# Tuning a nanobody against a cobalamin biosynthesis protein

The target is a cobalamin biosynthesis protein from Bacillales, or possibly one domain of it. The site combines a mixed stretch of helix and loop with neighboring strands, and offers hydrophobic side chains, charged groups and exposed backbone.

Target sequence: MTTWNLSETKHHVLICNGSSCMRKGGEEATQAFRDEITKLDLDSTIHTTRTRCNGRCKDACVAIVYPEGTWYKGLTPELSREIVQQHLVKGEIVEEAVIYQYENNSFTPPVNSKSIKGIEKPVKENV

The binder is a 124-residue nanobody, starting from: DVQLVESGGGLVHPGGSLRLSCAASGRTSRLNAMGWFRQAPGKDREFVAAITLLFGVTYYADSVQGRFTISRDNDKNSVYLQMNSLKPEDTAVYYCAARRFPRYIRREESYNYWGRGTQVTVSS

Predicted structure:
Amino acid sequence: MTTWNLSETKHHVLICNGSSCMRKGGEEATQAFRDEITKLDLDSTIHTTRTRCNGRCKDACVAIVYPEGTWYKGLTPELSREIVQQHLVKGEIVEEAVIYQYENNSFTPPVNSKSIKGIEKPVKENV
Amino acid sequence: DVQLVESGGGLVHPGGSLRLSCAASGRTSRLNAMGWFRQAPGKDREFVAAITLLFGVTYYADSVQGRFTISRDNDKNSVYLQMNSLKPEDTAVYYCAARRFPRYIRREESYNYWGRGTQVTVSS
């Protein structure tokens, strides 16, 4: 059991390892993500966590990048490496793979996104 | 919050140089990138240059590539735009901008904070 010091961490990536994502190559995508981080000597800057299902199974495999809350779909080893290099190092998101971004106090799809809408959640009155 | 103050604008002859500065204050530890946009009269605001604050990766509009250089001083929370070989087409109000998270570096909607702007005029 390991308790990491995360004080120097600048990005936290959640990589879905739920059943649907693992069927769609989630292990290979996770390993490619981690290998690229290590190859670039970024282990102290970027922390990754394997999660259970994140509720976007039709977009499998998904990853979520913090602190900004960008959601990616369709992870492959190649996309995982591209996210590390372009998003996390160069500061430019991989737009074609984004499902949601956090802006204006909400998670919204990018403009002109063809992302799957998903099942509507119930509307509640303010309490 | 974050406030951005530009300085260094002015009048210069074609071929001349200017150095713009932008100082950030407030909660600057939350910033991911800073950059410059410009707006000429009657035109839309356009991207000029940006630099990421963690790794110092730079971006330039095609129209300024090779003539302008963006740099940063993280200790002073400042960025600088060295503008060389200035042309009349570079005449505009130059705005400093800053963003919190990786986004689309060249798109103005990716920037959360804006300065008031500084005028650069290139004329005979």

Residues are numbered sequentially along each chain, not by an antibody scheme. All structures and outcomes here are model predictions, not experimental results. Each mutant makes one replacement in the current lead, which at first is the starting design.

## CDR2 and the target's 87–91 stretch

The first mutant is Y59P. In the binder's CDR2, Y59 hydrogen bonds to the backbone of target K90. Binding-wise, the Y59P variant is predicted to be impaired, and it has no reliable docked pose. Proline cannot supply that bond and may also distort the binder's own backbone.

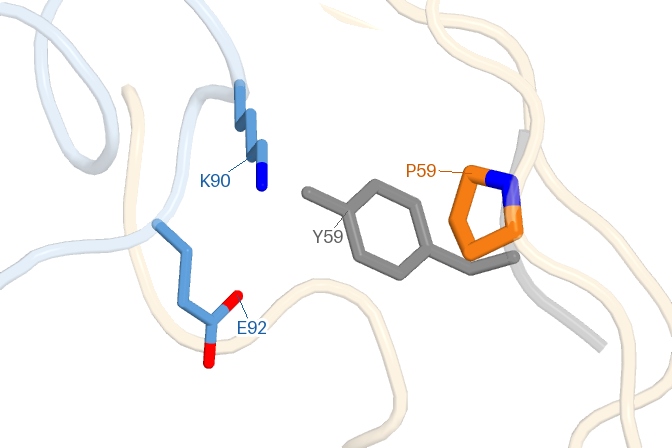
Y59P near target K90 and E92, with the old side chain in gray, the new one in orange and target residues in blue. These views use one predicted model apiece and draw its polar contacts as dashes; the text goes by what most predictions agree on, which may be fewer bonds.

Next is F55Y, also in CDR2, where F55 rests against the target's hydrophobic L42 and V89. With F55Y, the binder likely ranks below the current lead. Tyrosine keeps that packing and adds a hydrogen bond to target T45, but binder Y104 loses its hold on target Q101. The added hydroxyl may shift the binder at a cost elsewhere.

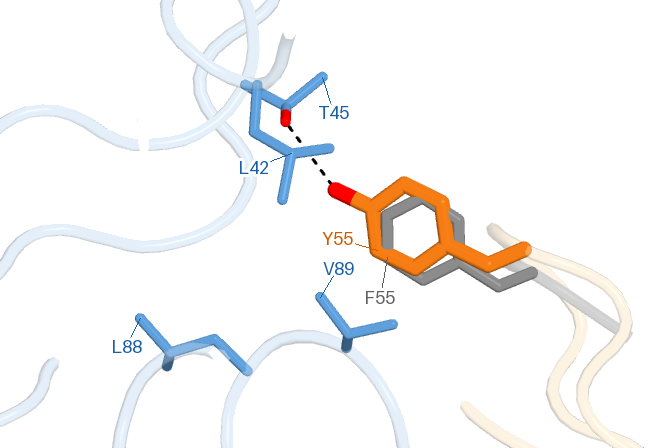
F55Y with target L42, T45, L88 and V89.

Y59K puts a flexible, positive side chain in place of the tyrosine that bonds to target K90's backbone. Against the target, this variant is predicted to perform far worse than the current lead. No dependable pose emerges. Lysine can donate hydrogen bonds, so the ring's shape and rigidity probably matter too, and a positive charge may be unwelcome beside K90.

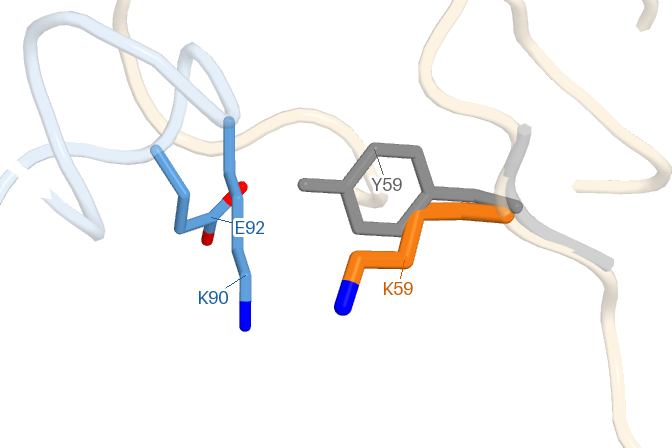
Y59K with target K90 and E92.

F55W enlarges the ring that lies on target L42 and V89. Predicted binding is severely impaired, and the model cannot place the binder with confidence. Tryptophan is hydrophobic too, but its double ring may be too bulky for this spot.

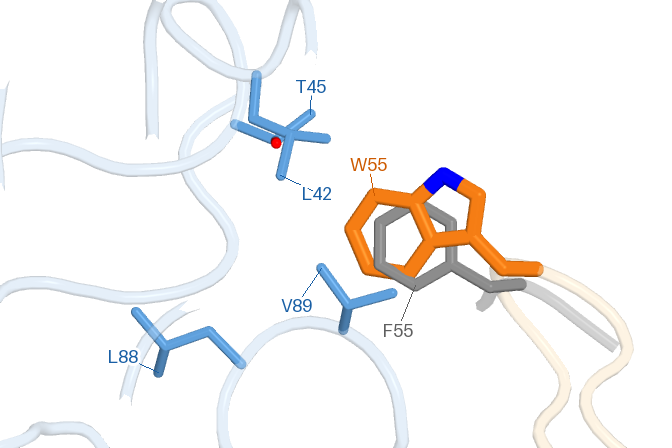
F55W with target L42, T45, L88 and V89.

## CDR3 at the target's strands

R103V changes CDR3. Binder R103 makes a backbone-to-backbone hydrogen bond with target I93, while its side chain lies against target E103 and forms a salt bridge with it. With R103V, the binder likely ranks far below the current lead. Its pose is uncertain. Short, nonpolar valine presumably cannot replace arginine's reach or charge.

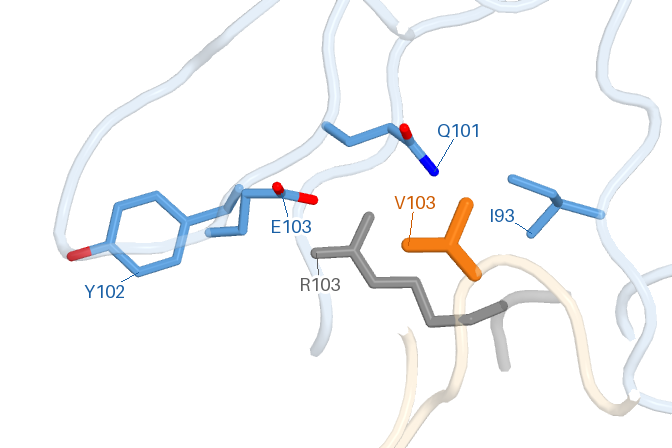
R103V, laid onto the earlier design's pose, with target I93, Q101, Y102 and E103.

## CDR2 beside target K10 and H11

L54E replaces a CDR2 leucine that leans on target K10. Against the target, this variant is predicted to perform better, and it becomes the current lead. Glutamate keeps the K10 contact and adds a hydrogen bond to target H11. A carboxylate plausibly suits this polar, basic corner better than a hydrocarbon does.

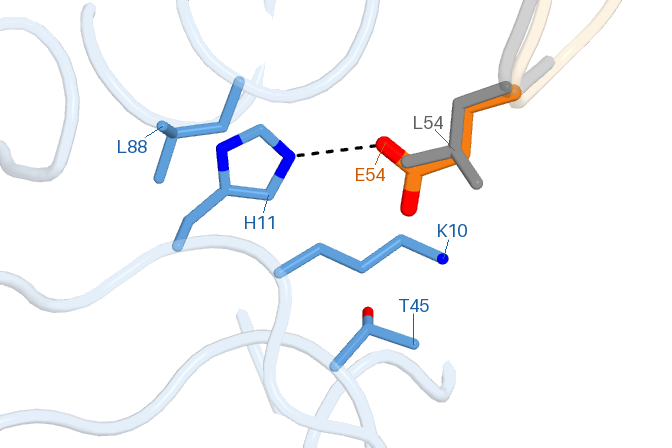
L54E with target K10, H11, T45 and L88.

E54M exchanges that glutamate, which touches target K10 and bonds to H11, for an uncharged chain. Binding-wise, the variant is predicted to be impaired. Methionine contacts target K10 and T45, and binder P102 gains contact with H11, but the hydrogen bond is gone. Both leucine and methionine trail glutamate, suggesting that polar pairing is worth more here than extra packing.

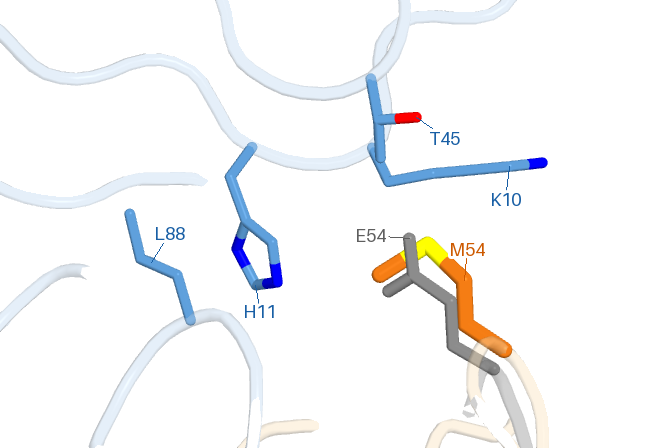
E54M with target K10, H11, T45 and L88.

## CDR3 around target I93

Y104F removes a hydroxyl from CDR3. Binder Y104 sits on target I93 and E95 and hydrogen bonds to Q101. With Y104F, the binder likely ranks below the current lead. The ring still covers I93 and E95, but the Q101 bond disappears, as does the packing of binder E54 on target K10 and binder Y59 on target K90. The cost may come from these scattered losses together.

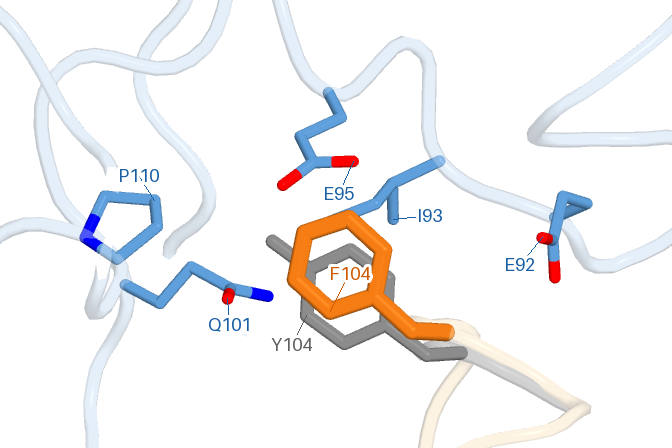
Y104F with target E92, I93, E95, Q101 and P110.

R103Y follows. In the current lead, binder R103 pairs its backbone with target I93 and also hydrogen bonds to the backbone of target Y102. Against the target, the variant is predicted to perform far worse. Tyrosine keeps the I93 bond, packs against target I93 and Q101, and hydrogen bonds to target E103, but the Y102 bond is lost. These new contacts apparently cannot substitute for arginine's positive, hydrogen-bonding tip.

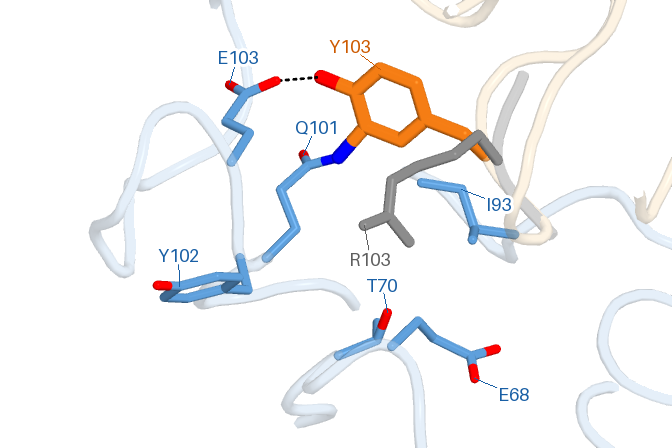
R103Y with target I93, Q101, Y102 and E103.

R103I puts a branched hydrocarbon where arginine bonds to the backbones of target I93 and Y102. Binding-wise, it is predicted to be heavily impaired. Isoleucine retains the I93 bond and touches I93 and Q101, while binder P102 gains contact with target H11 and E68. However, the Y102 bond goes, along with those from binder E54 to target H11 and binder Y104 to target Q101. Packing again seems a poor trade for polar contacts here.

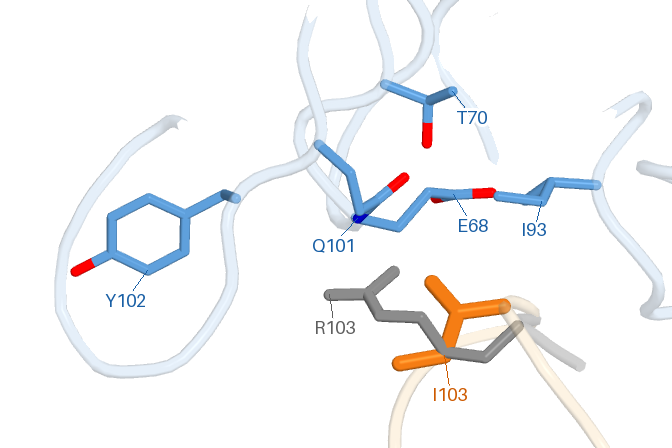
R103I with target I93, Q101 and Y102.

## The L42 and V89 patch

F55M swaps the binder's ring on target L42 and V89 for a flexible hydrophobic chain. With F55M, the binder likely ranks far below the current lead. Methionine only grazes the pair, and neighboring binder E54 loses its bond to target H11. The flat, rigid ring may both cover the patch and steady CDR2.

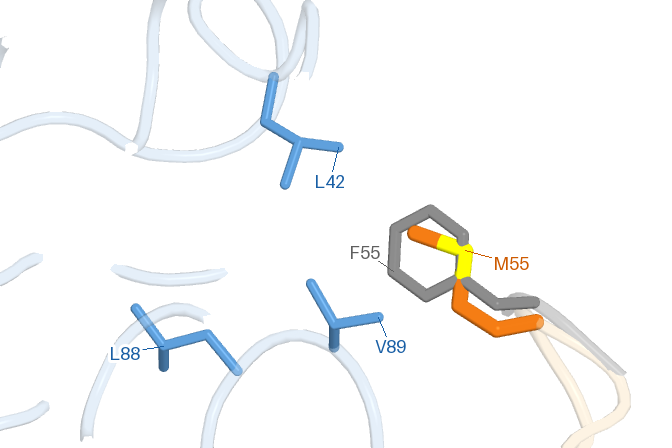
F55M with target L42, L88 and V89.

## CDR3's polar contacts

R103H offers a shorter polar side chain in place of the arginine bonded to target I93 and Y102. Against the target, it is predicted to perform far worse than the current lead. Histidine touches target Q101 and E103 but keeps neither hydrogen bond. Being shorter and mostly neutral, it probably lacks the same reach and charge that valine, tyrosine and isoleucine fail to provide together.

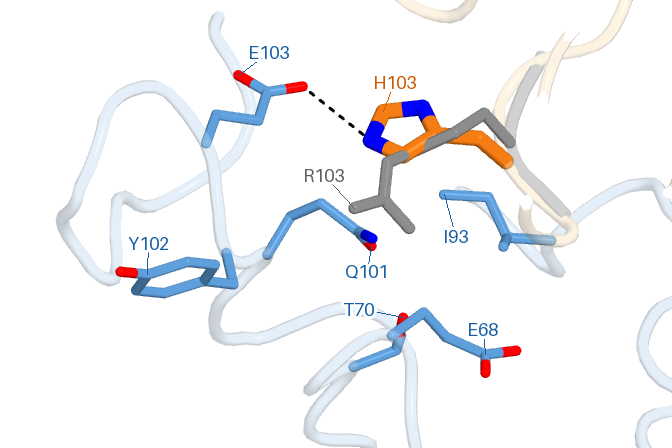
R103H with target I93, Q101, Y102 and E103.

R99M replaces another CDR3 arginine, which hydrogen bonds to the backbone of target G91. Binding-wise, the variant is predicted to be improved, and it takes over as the current lead, now L54E/R99M. Methionine has no persistent target contact, but binder N32 now bonds to G91's backbone. Meanwhile, binder Y59 stops packing on target K90, and binder Y104 loses its bond to target Q101. Perhaps asparagine satisfies G91 without the cost of confining a charged side chain, though the contacts alone do not explain the gain.

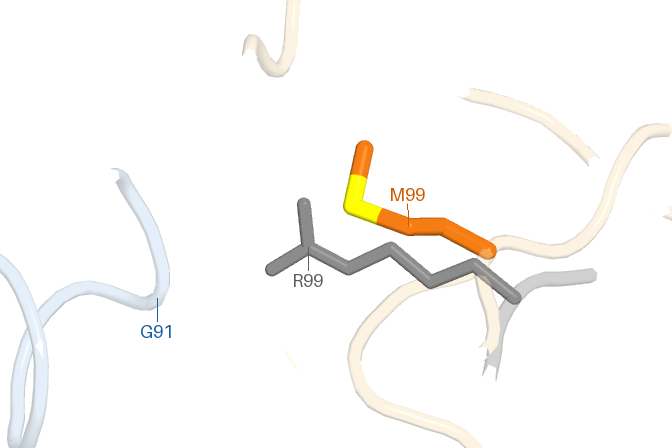
R99M with target G91.

R107L removes the CDR3 arginine that forms a salt bridge with target E95. With R107L, the binder likely ranks below the current lead. Leucine makes no lasting contact with the target, so the lost charge pair is the simplest explanation.

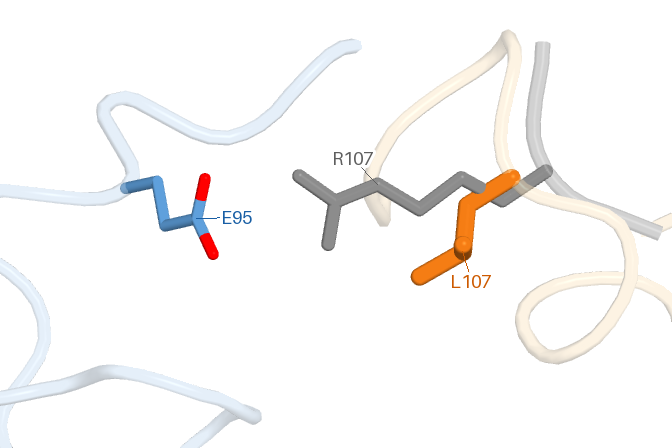
R107L with target E95.

## CDR1 and CDR2 around target V89 to G91

T52W places a large ring in CDR2, where binder T52 only brushes target V89, K90 and G91. Against the target, the variant is predicted to perform far worse than the current lead. No convincing pose results. Light contact need not mean spare room, and tryptophan probably crowds the interface.

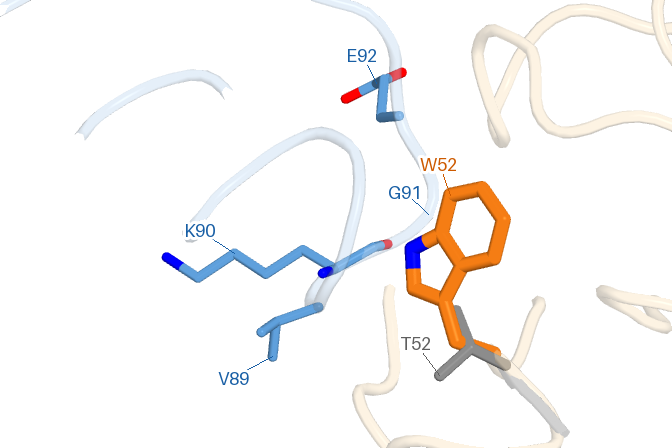
T52W, laid onto the earlier design's pose, with target V89, K90, G91 and E92.

F55A trims the binder's ring on target L42 and V89 to a methyl group. Predicted binding is greatly impaired, and the binder has no well-defined position. Alanine presumably leaves the patch uncovered. Together with tyrosine, tryptophan and methionine, it suggests a close fit to phenylalanine's size and shape.

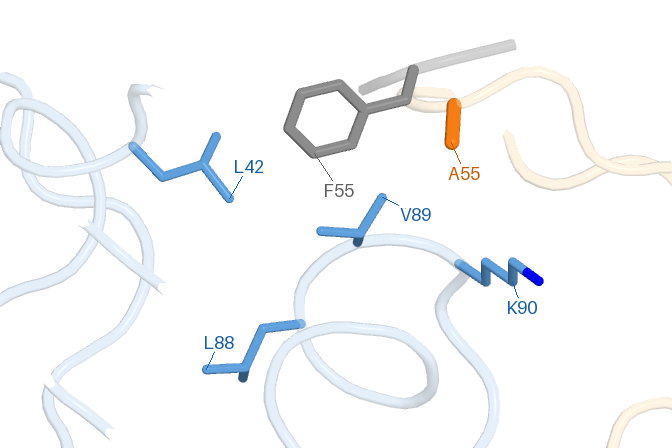
F55A with target L42, L88, V89 and K90.

N32T changes the CDR1 asparagine that now hydrogen bonds to target G91's backbone. With N32T, the binder likely ranks below the current lead. Threonine makes no stable target contact, although binder E54 gains packing on target H11. Threonine's hydroxyl probably falls short of where asparagine's amide reaches.

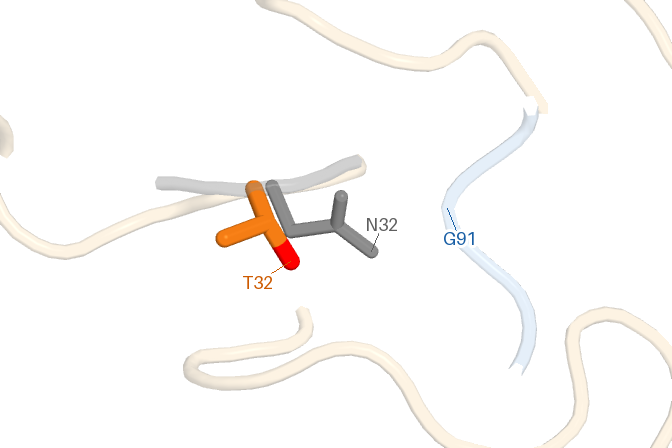
N32T with target G91.

## CDR3 over target E92 to E95

Y104I replaces the binder tyrosine that lies on target I93 and E95, and that no longer bonds to Q101 in the current lead. Against the target, the variant is predicted to perform better, and it becomes the lead. Isoleucine keeps both contacts and adds target E92. Elsewhere, binder E54 gains packing on target H11, while binder F101 loses target P67. Since phenylalanine did not help earlier, the gain likely reflects a compact, branched shape more than simple removal of the hydroxyl.

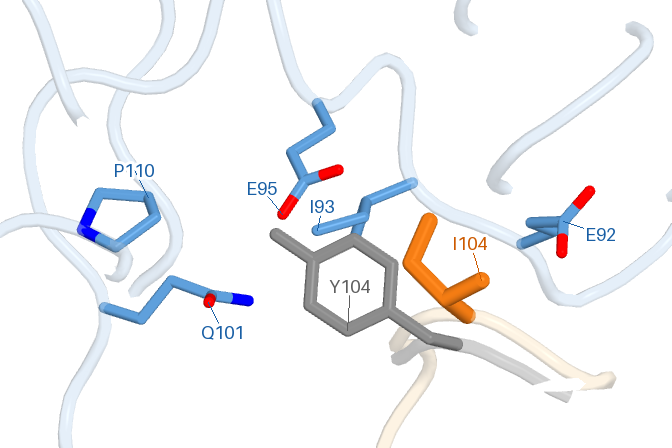
Y104I with target E92, I93, E95, Q101 and P110.

## What this target wants

The best design is L54E/R99M/Y104I. It is predicted to bind far better than the starting design, with a confidently modelled interface.

Final sequence: DVQLVESGGGLVHPGGSLRLSCAASGRTSRLNAMGWFRQAPGKDREFVAAITLEFGVTYYADSVQGRFTISRDNDKNSVYLQMNSLKPEDTAVYYCAAMRFPRIIRREESYNYWGRGTQVTVSS

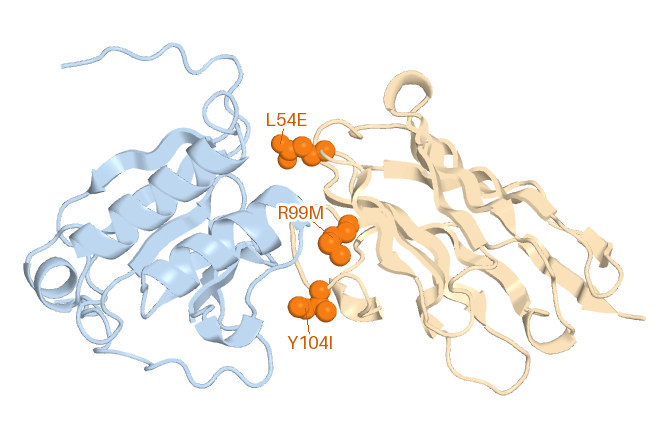
The final complex, with the target in pale blue, the binder in pale orange and side chains that differ from the start as orange spheres.

The predictions favor a binder that hydrogen bonds along the target's exposed backbone. Binder Y59 meets K90, N32 meets G91, and the backbones of binder I105 and R103 meet E92 and I93. With asparagine at binder position 32, methionine is preferred over arginine at 99.

They also favor matched charges: glutamate at binder position 54 by target K10 and H11, arginine at 107 for target E95, and arginine at 103, which in the final design reaches target Y102's backbone and forms a salt bridge with target E103.

For packing, the preferences are phenylalanine at binder position 55 on target L42 and V89, and isoleucine at 104 across target E92, I93 and E95. Binder V57, F101 and P102 also touch the target but were not varied.

The predictions argue most strongly against replacing binder F55, Y59 or R103, and against adding tryptophan's bulk at 52. They also disfavor hydrophobic side chains at 54 and 107, and a shorter one at 32.